User: The target is [ribosomal protein bS18]-alanine N-acetyltransferase from Colwelliaceae.

Target sequence: MSKPCLQNFSKSDAETIYAIETASNPFPWSKKTLLSCIGGRYITRQLTVNDVVVGFYVGDLVIDEFTLMEICVHPESQGKGYGQLLLTDFLAMAKQKQVVTCHLEVRSKNIAAQMLYMKNGFIQVHRRTGYYPAAIGYEDAIVMSLSL

Starting minibinder: MSLLAFLELTGDEYFMPFYLRLYEKLVEARRKELRAAGGEVTEASDEEIVAEVLAESLADAKKRVEIFGGKYKSLLQ

All structures and outcomes here are computed predictions about the interface, not measurements.

What happens with L to H at position 22 and L to A at position 54 of the binder?

Reply: This candidate is predicted to bind more tightly and becomes the working design. H22 keeps leucine's contacts with target V62 and E65 and adds a hydrogen bond to E65. Position 54 has no stable target contact, but neither mutation can be credited alone.

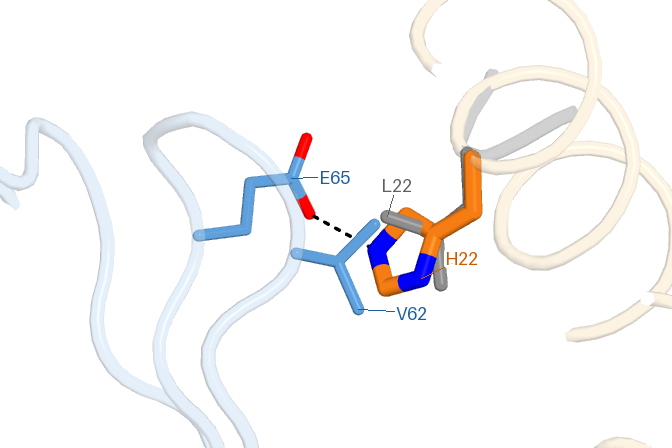
L to H at position 22 with target V62 and E65, the old side chain in gray, the new in orange and target residues in blue. Only one of the repeated predictions is pictured each time, with dashes for its possible hydrogen bonds; some don't hold up in repeat predictions, and the text doesn't count them.

User: What about L to M at position 26?

Reply: The mutation is predicted to be deleterious, so leucine stays. Both side chains rest against target V62 and I63. The cost may lie elsewhere: binder R64 loses target T67, and binder T10 loses a backbone hydrogen bond to target R128.

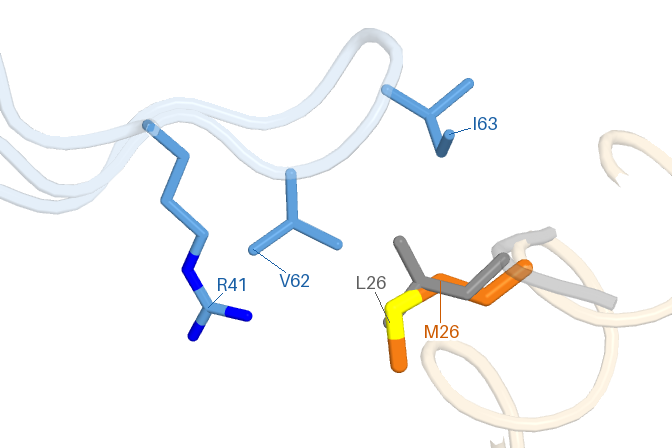
L to M at position 26, with target R41, V62 and I63.

User: And F to N at position 18 with L to R at position 76?

Reply: Predicted binding weakens, and both are dropped. Binder F18 lies against target H103, a contact the smaller, polar asparagine loses. That is the likelier cause, since position 76 makes no lasting contact either way.

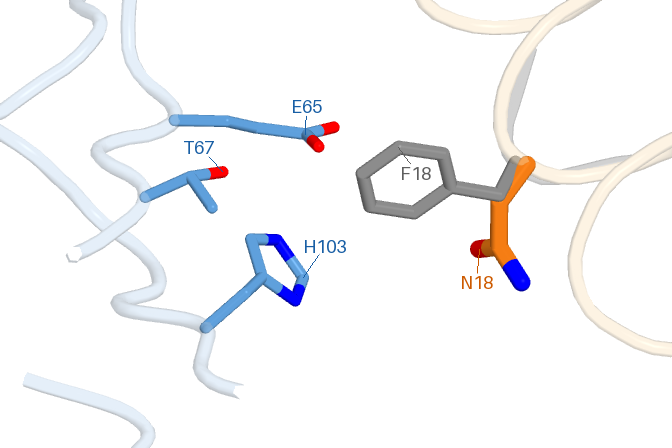
F to N at position 18, with target E65, T67 and H103.

User: What does P to N at position 17 do?

Reply: It is predicted to be beneficial and joins the working design. Neither residue steadily touches the target, but the binder shifts: its R64 gains a salt bridge to target E105, and its D12 and K71 settle against target R128 and T129, while some other contacts go. Removing a proline may let the second helix sit differently.

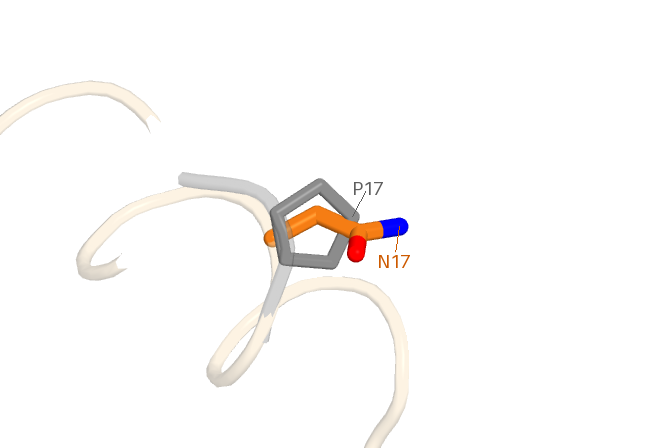
P to N at position 17, with no target residue near enough to draw.

User: Suppose A to D at position 54, V to A at position 65, K to R at position 71 and Y to A at position 72?

Reply: This candidate is predicted to bind more weakly and is set aside. A72 loses tyrosine's contacts with target R128 and Y131. R71 only grazes target T129 and G130, giving up lysine's backbone hydrogen bond to G130. Either loss could matter, and the binder also moves.

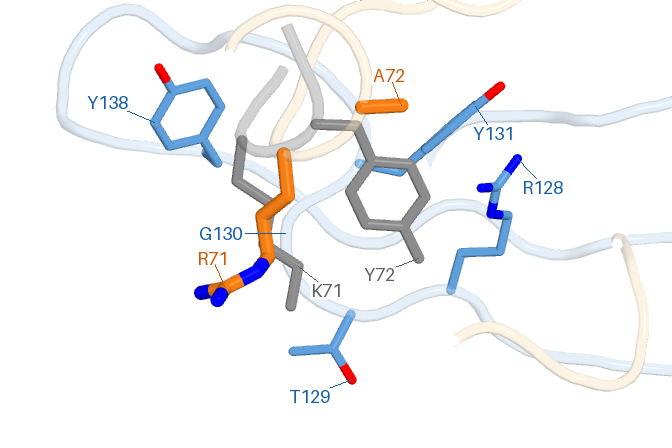
K to R at position 71 and Y to A at position 72, with target R128 through Y131 and Y138.

User: How about Y to A at position 14 and K to Y at position 63?

Reply: The pair is predicted to be strongly deleterious and is discarded. Binder Y14 normally covers target V125, H126 and V143, while binder K63 hydrogen-bonds to target S36 and Y42. The mutant cannot be placed reliably, so its contacts are unknown.

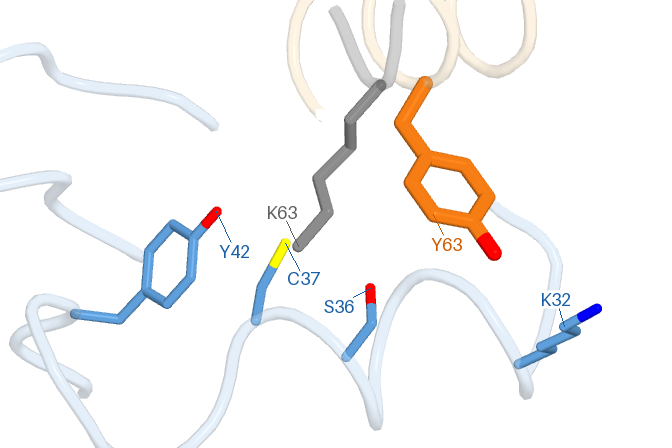
K to Y at position 63, with target K32, S36, C37 and Y42.

User: And H to L at position 22?

Reply: The reversal is predicted to be neutral, so H22 stays. Leucine trades the hydrogen bond to target E65 for packing against it, suggesting that bond is dispensable here.

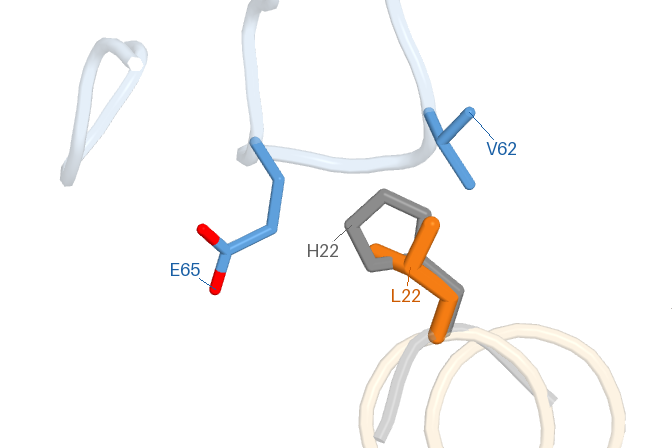
H to L at position 22, with target V62 and E65.

User: What about Y to I at position 14, F to W at position 18, R to K at position 64 and F to D at position 68?

Reply: Weaker binding is predicted, and none is kept. K64 preserves the salt bridge to target E105, but D68 brings a like charge near that glutamate. I14 loses target V125 and V143, and W18 only brushes target H103. Repulsion and poorer packing may both contribute.

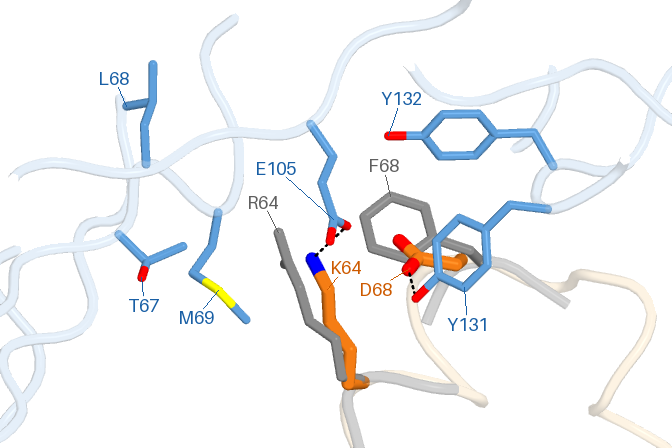
F to D at position 68 and R to K at position 64, with target M69, E105, Y131 and Y132.

User: And H to L at position 22 with E to Q at position 56?

Reply: Predicted binding is about the same, so the working design stands. L22 again sits against target V62 and E65. Q56 only skims target R41, and the glutamate it replaces has no stable contact in this design.

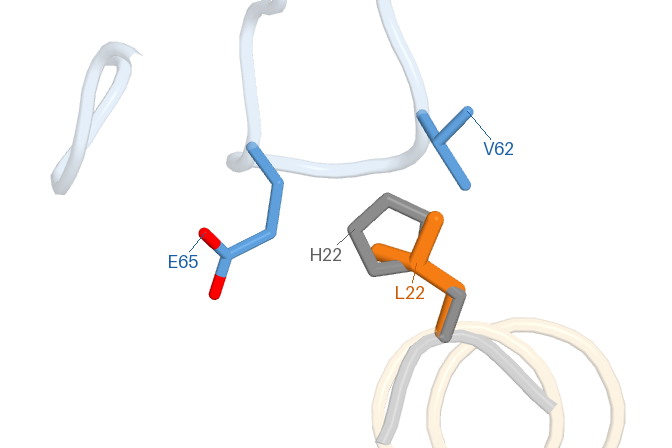
H to L at position 22, with target V62 and E65.

User: How does L to I at position 26 fare?

Reply: It is predicted to be deleterious and is dropped. Isoleucine keeps target V62 but loses I63, perhaps because branching near the backbone changes its reach.

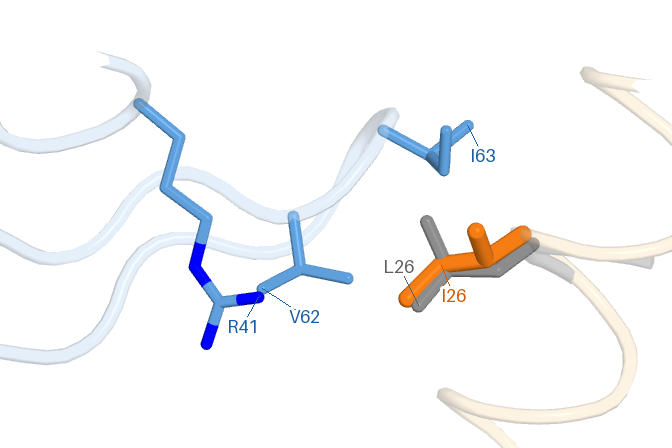
L to I at position 26, with target R41, V62 and I63.

User: What if L to M at position 26 accompanies E to Q at position 56?

Reply: Together they are predicted to be neutral and are not adopted. M26 retains target V62 and I63, and Q56 grazes target R41. Methionine's earlier penalty does not show, so its effect may depend on the surrounding sequence.

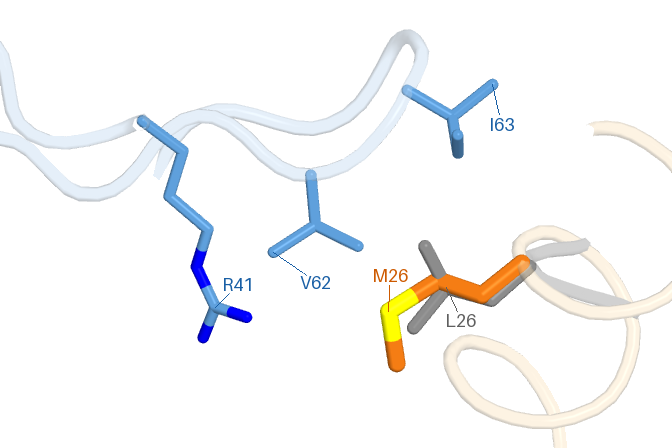
L to M at position 26, with target R41, V62 and I63.

User: And H to L at position 22, L to M at position 26, V to K at position 50 and E to Q at position 56?

Reply: This candidate is predicted to bind more tightly, and all four enter the working design. L22 and M26 offer hydrophobic surface to the patch at target V62 and I63, and binder K25 replaces R21 in packing against target E65. K50 is the only mutation absent from the neutral candidates, but it has no steady target contact and is never tried alone. The contacts do not clearly explain the gain.

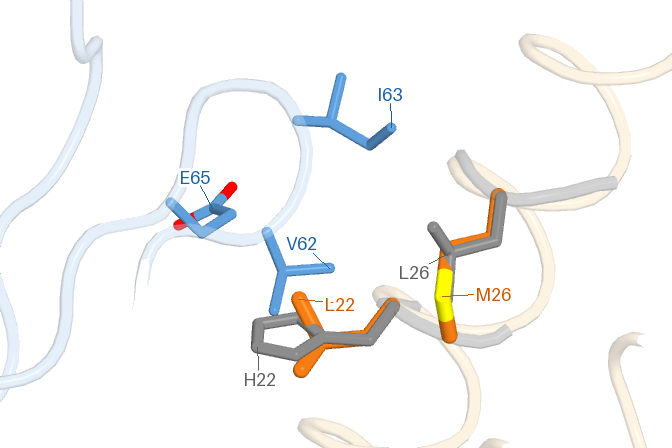
L to M at position 26 and H to L at position 22, with target V62, I63 and E65.

User: What does M to F at position 26 do?

Reply: It weakens predicted binding, so methionine remains. The ring still meets target V62 and I63, leaving the result unexplained by contacts.

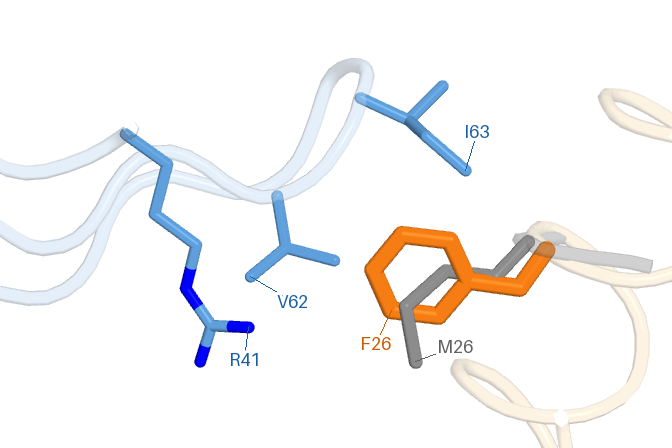
M to F at position 26, with target R41, V62 and I63.

User: How about K to S at position 63 with G to V at position 70?

Reply: Much weaker binding is predicted, and neither is kept. The short serine loses lysine's hydrogen bonds to target S36 and Y42. V70 keeps the backbone bond to target Y131 and adds contact with P133 and Y138, but binder K71 loses its backbone bond to target G130. Either mutation could be responsible.

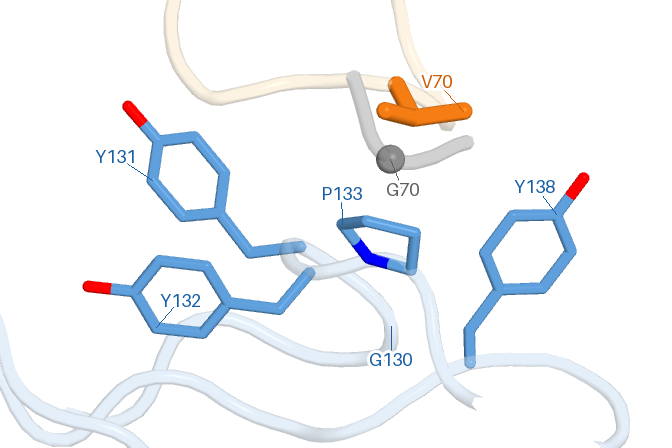
G to V at position 70, with target G130 through P133 and Y138.

User: Suppose D to G at position 12, A to V at position 29, R to H at position 64 and K to I at position 71?

Reply: The set is predicted to be strongly deleterious and is discarded. G12 and H64 forfeit salt bridges to target R128 and E105, and I71 loses hydrogen bonds to the target backbone at T129 and G130. These losses probably outweigh V29's closer contact with target I63.

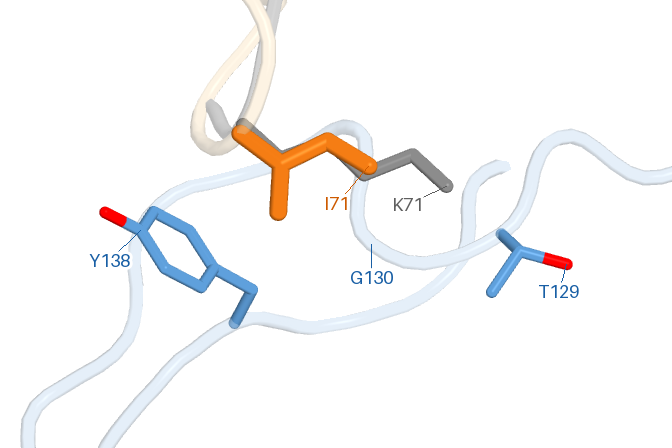
K to I at position 71, with target T129, G130 and Y138.

User: And A to K at position 55, R to Y at position 64, K to R at position 71 and S to R at position 74?

Reply: This candidate is predicted to bind more weakly, so the working design stays. Y64 replaces the salt bridge to target E105 with packing and a hydrogen bond, and R71 loses target Y138. Both are plausible costs, while positions 55 and 74 make no lasting contact.

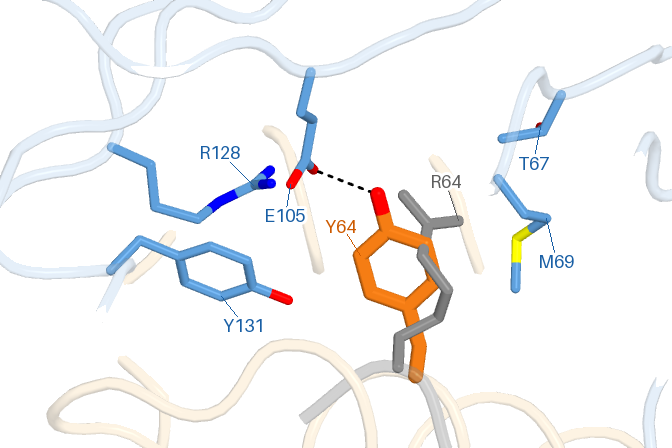
R to Y at position 64, with target M69, E105 and Y131.

User: What about Y to W at position 72?

Reply: The prediction is neutral, and tyrosine stays. Both rings lie against target R128 and Y131, suggesting either aromatic serves.

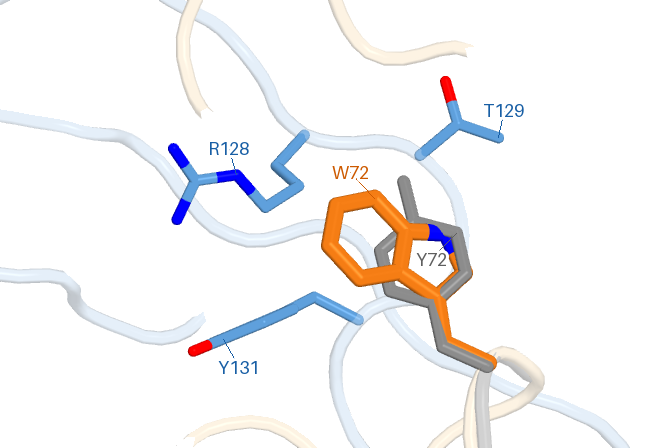
Y to W at position 72, with target R128, T129 and Y131.

User: Which design is best overall, and what does this target want?

Reply: The best carries P to N at position 17, L to M at position 26, V to K at position 50, L to A at position 54 and E to Q at position 56. It is predicted to bind far more tightly than the start, with a confidently modelled interface.

Its sequence: MSLLAFLELTGDEYFMNFYLRLYEKMVEARRKELRAAGGEVTEASDEEIKAEVAAQSLADAKKRVEIFGGKYKSLLQ

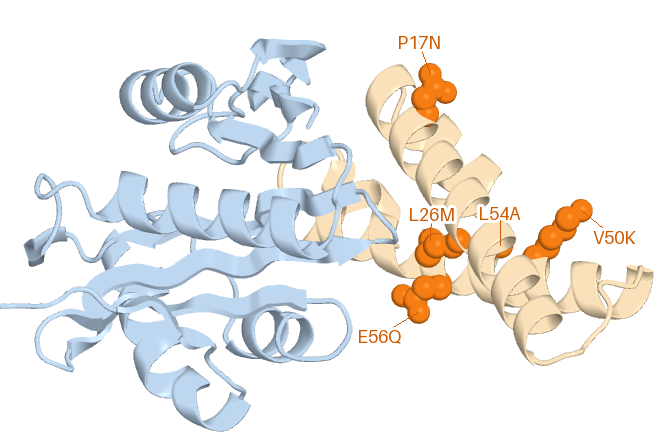
The final complex, with the target pale blue, the binder pale orange and side chains that differ from the start as orange spheres.

The predictions favor aromatics at binder positions 14, 18, 68 and 72, against target H126, H103, Y132 and Y131 respectively. The patch at target V62 and I63 accepts leucine or histidine at binder position 22, and leucine or, depending on context, methionine at 26.

They also favor keeping the polar pairs: binder D12 with target R128, binder R21 and K25 with target E65, binder D60 with target R41, binder K63 with target S36 and Y42, and binder R64 with target E105. Binder G70 and K71 pair with the target backbone at Y131 and G130.

In the binder, they disfavor proline at 17 and isoleucine or phenylalanine at 26. Less certainly, since these mutations come in groups, they disfavor an acid at 68, stripping the aromatics, or replacing K63 or K71.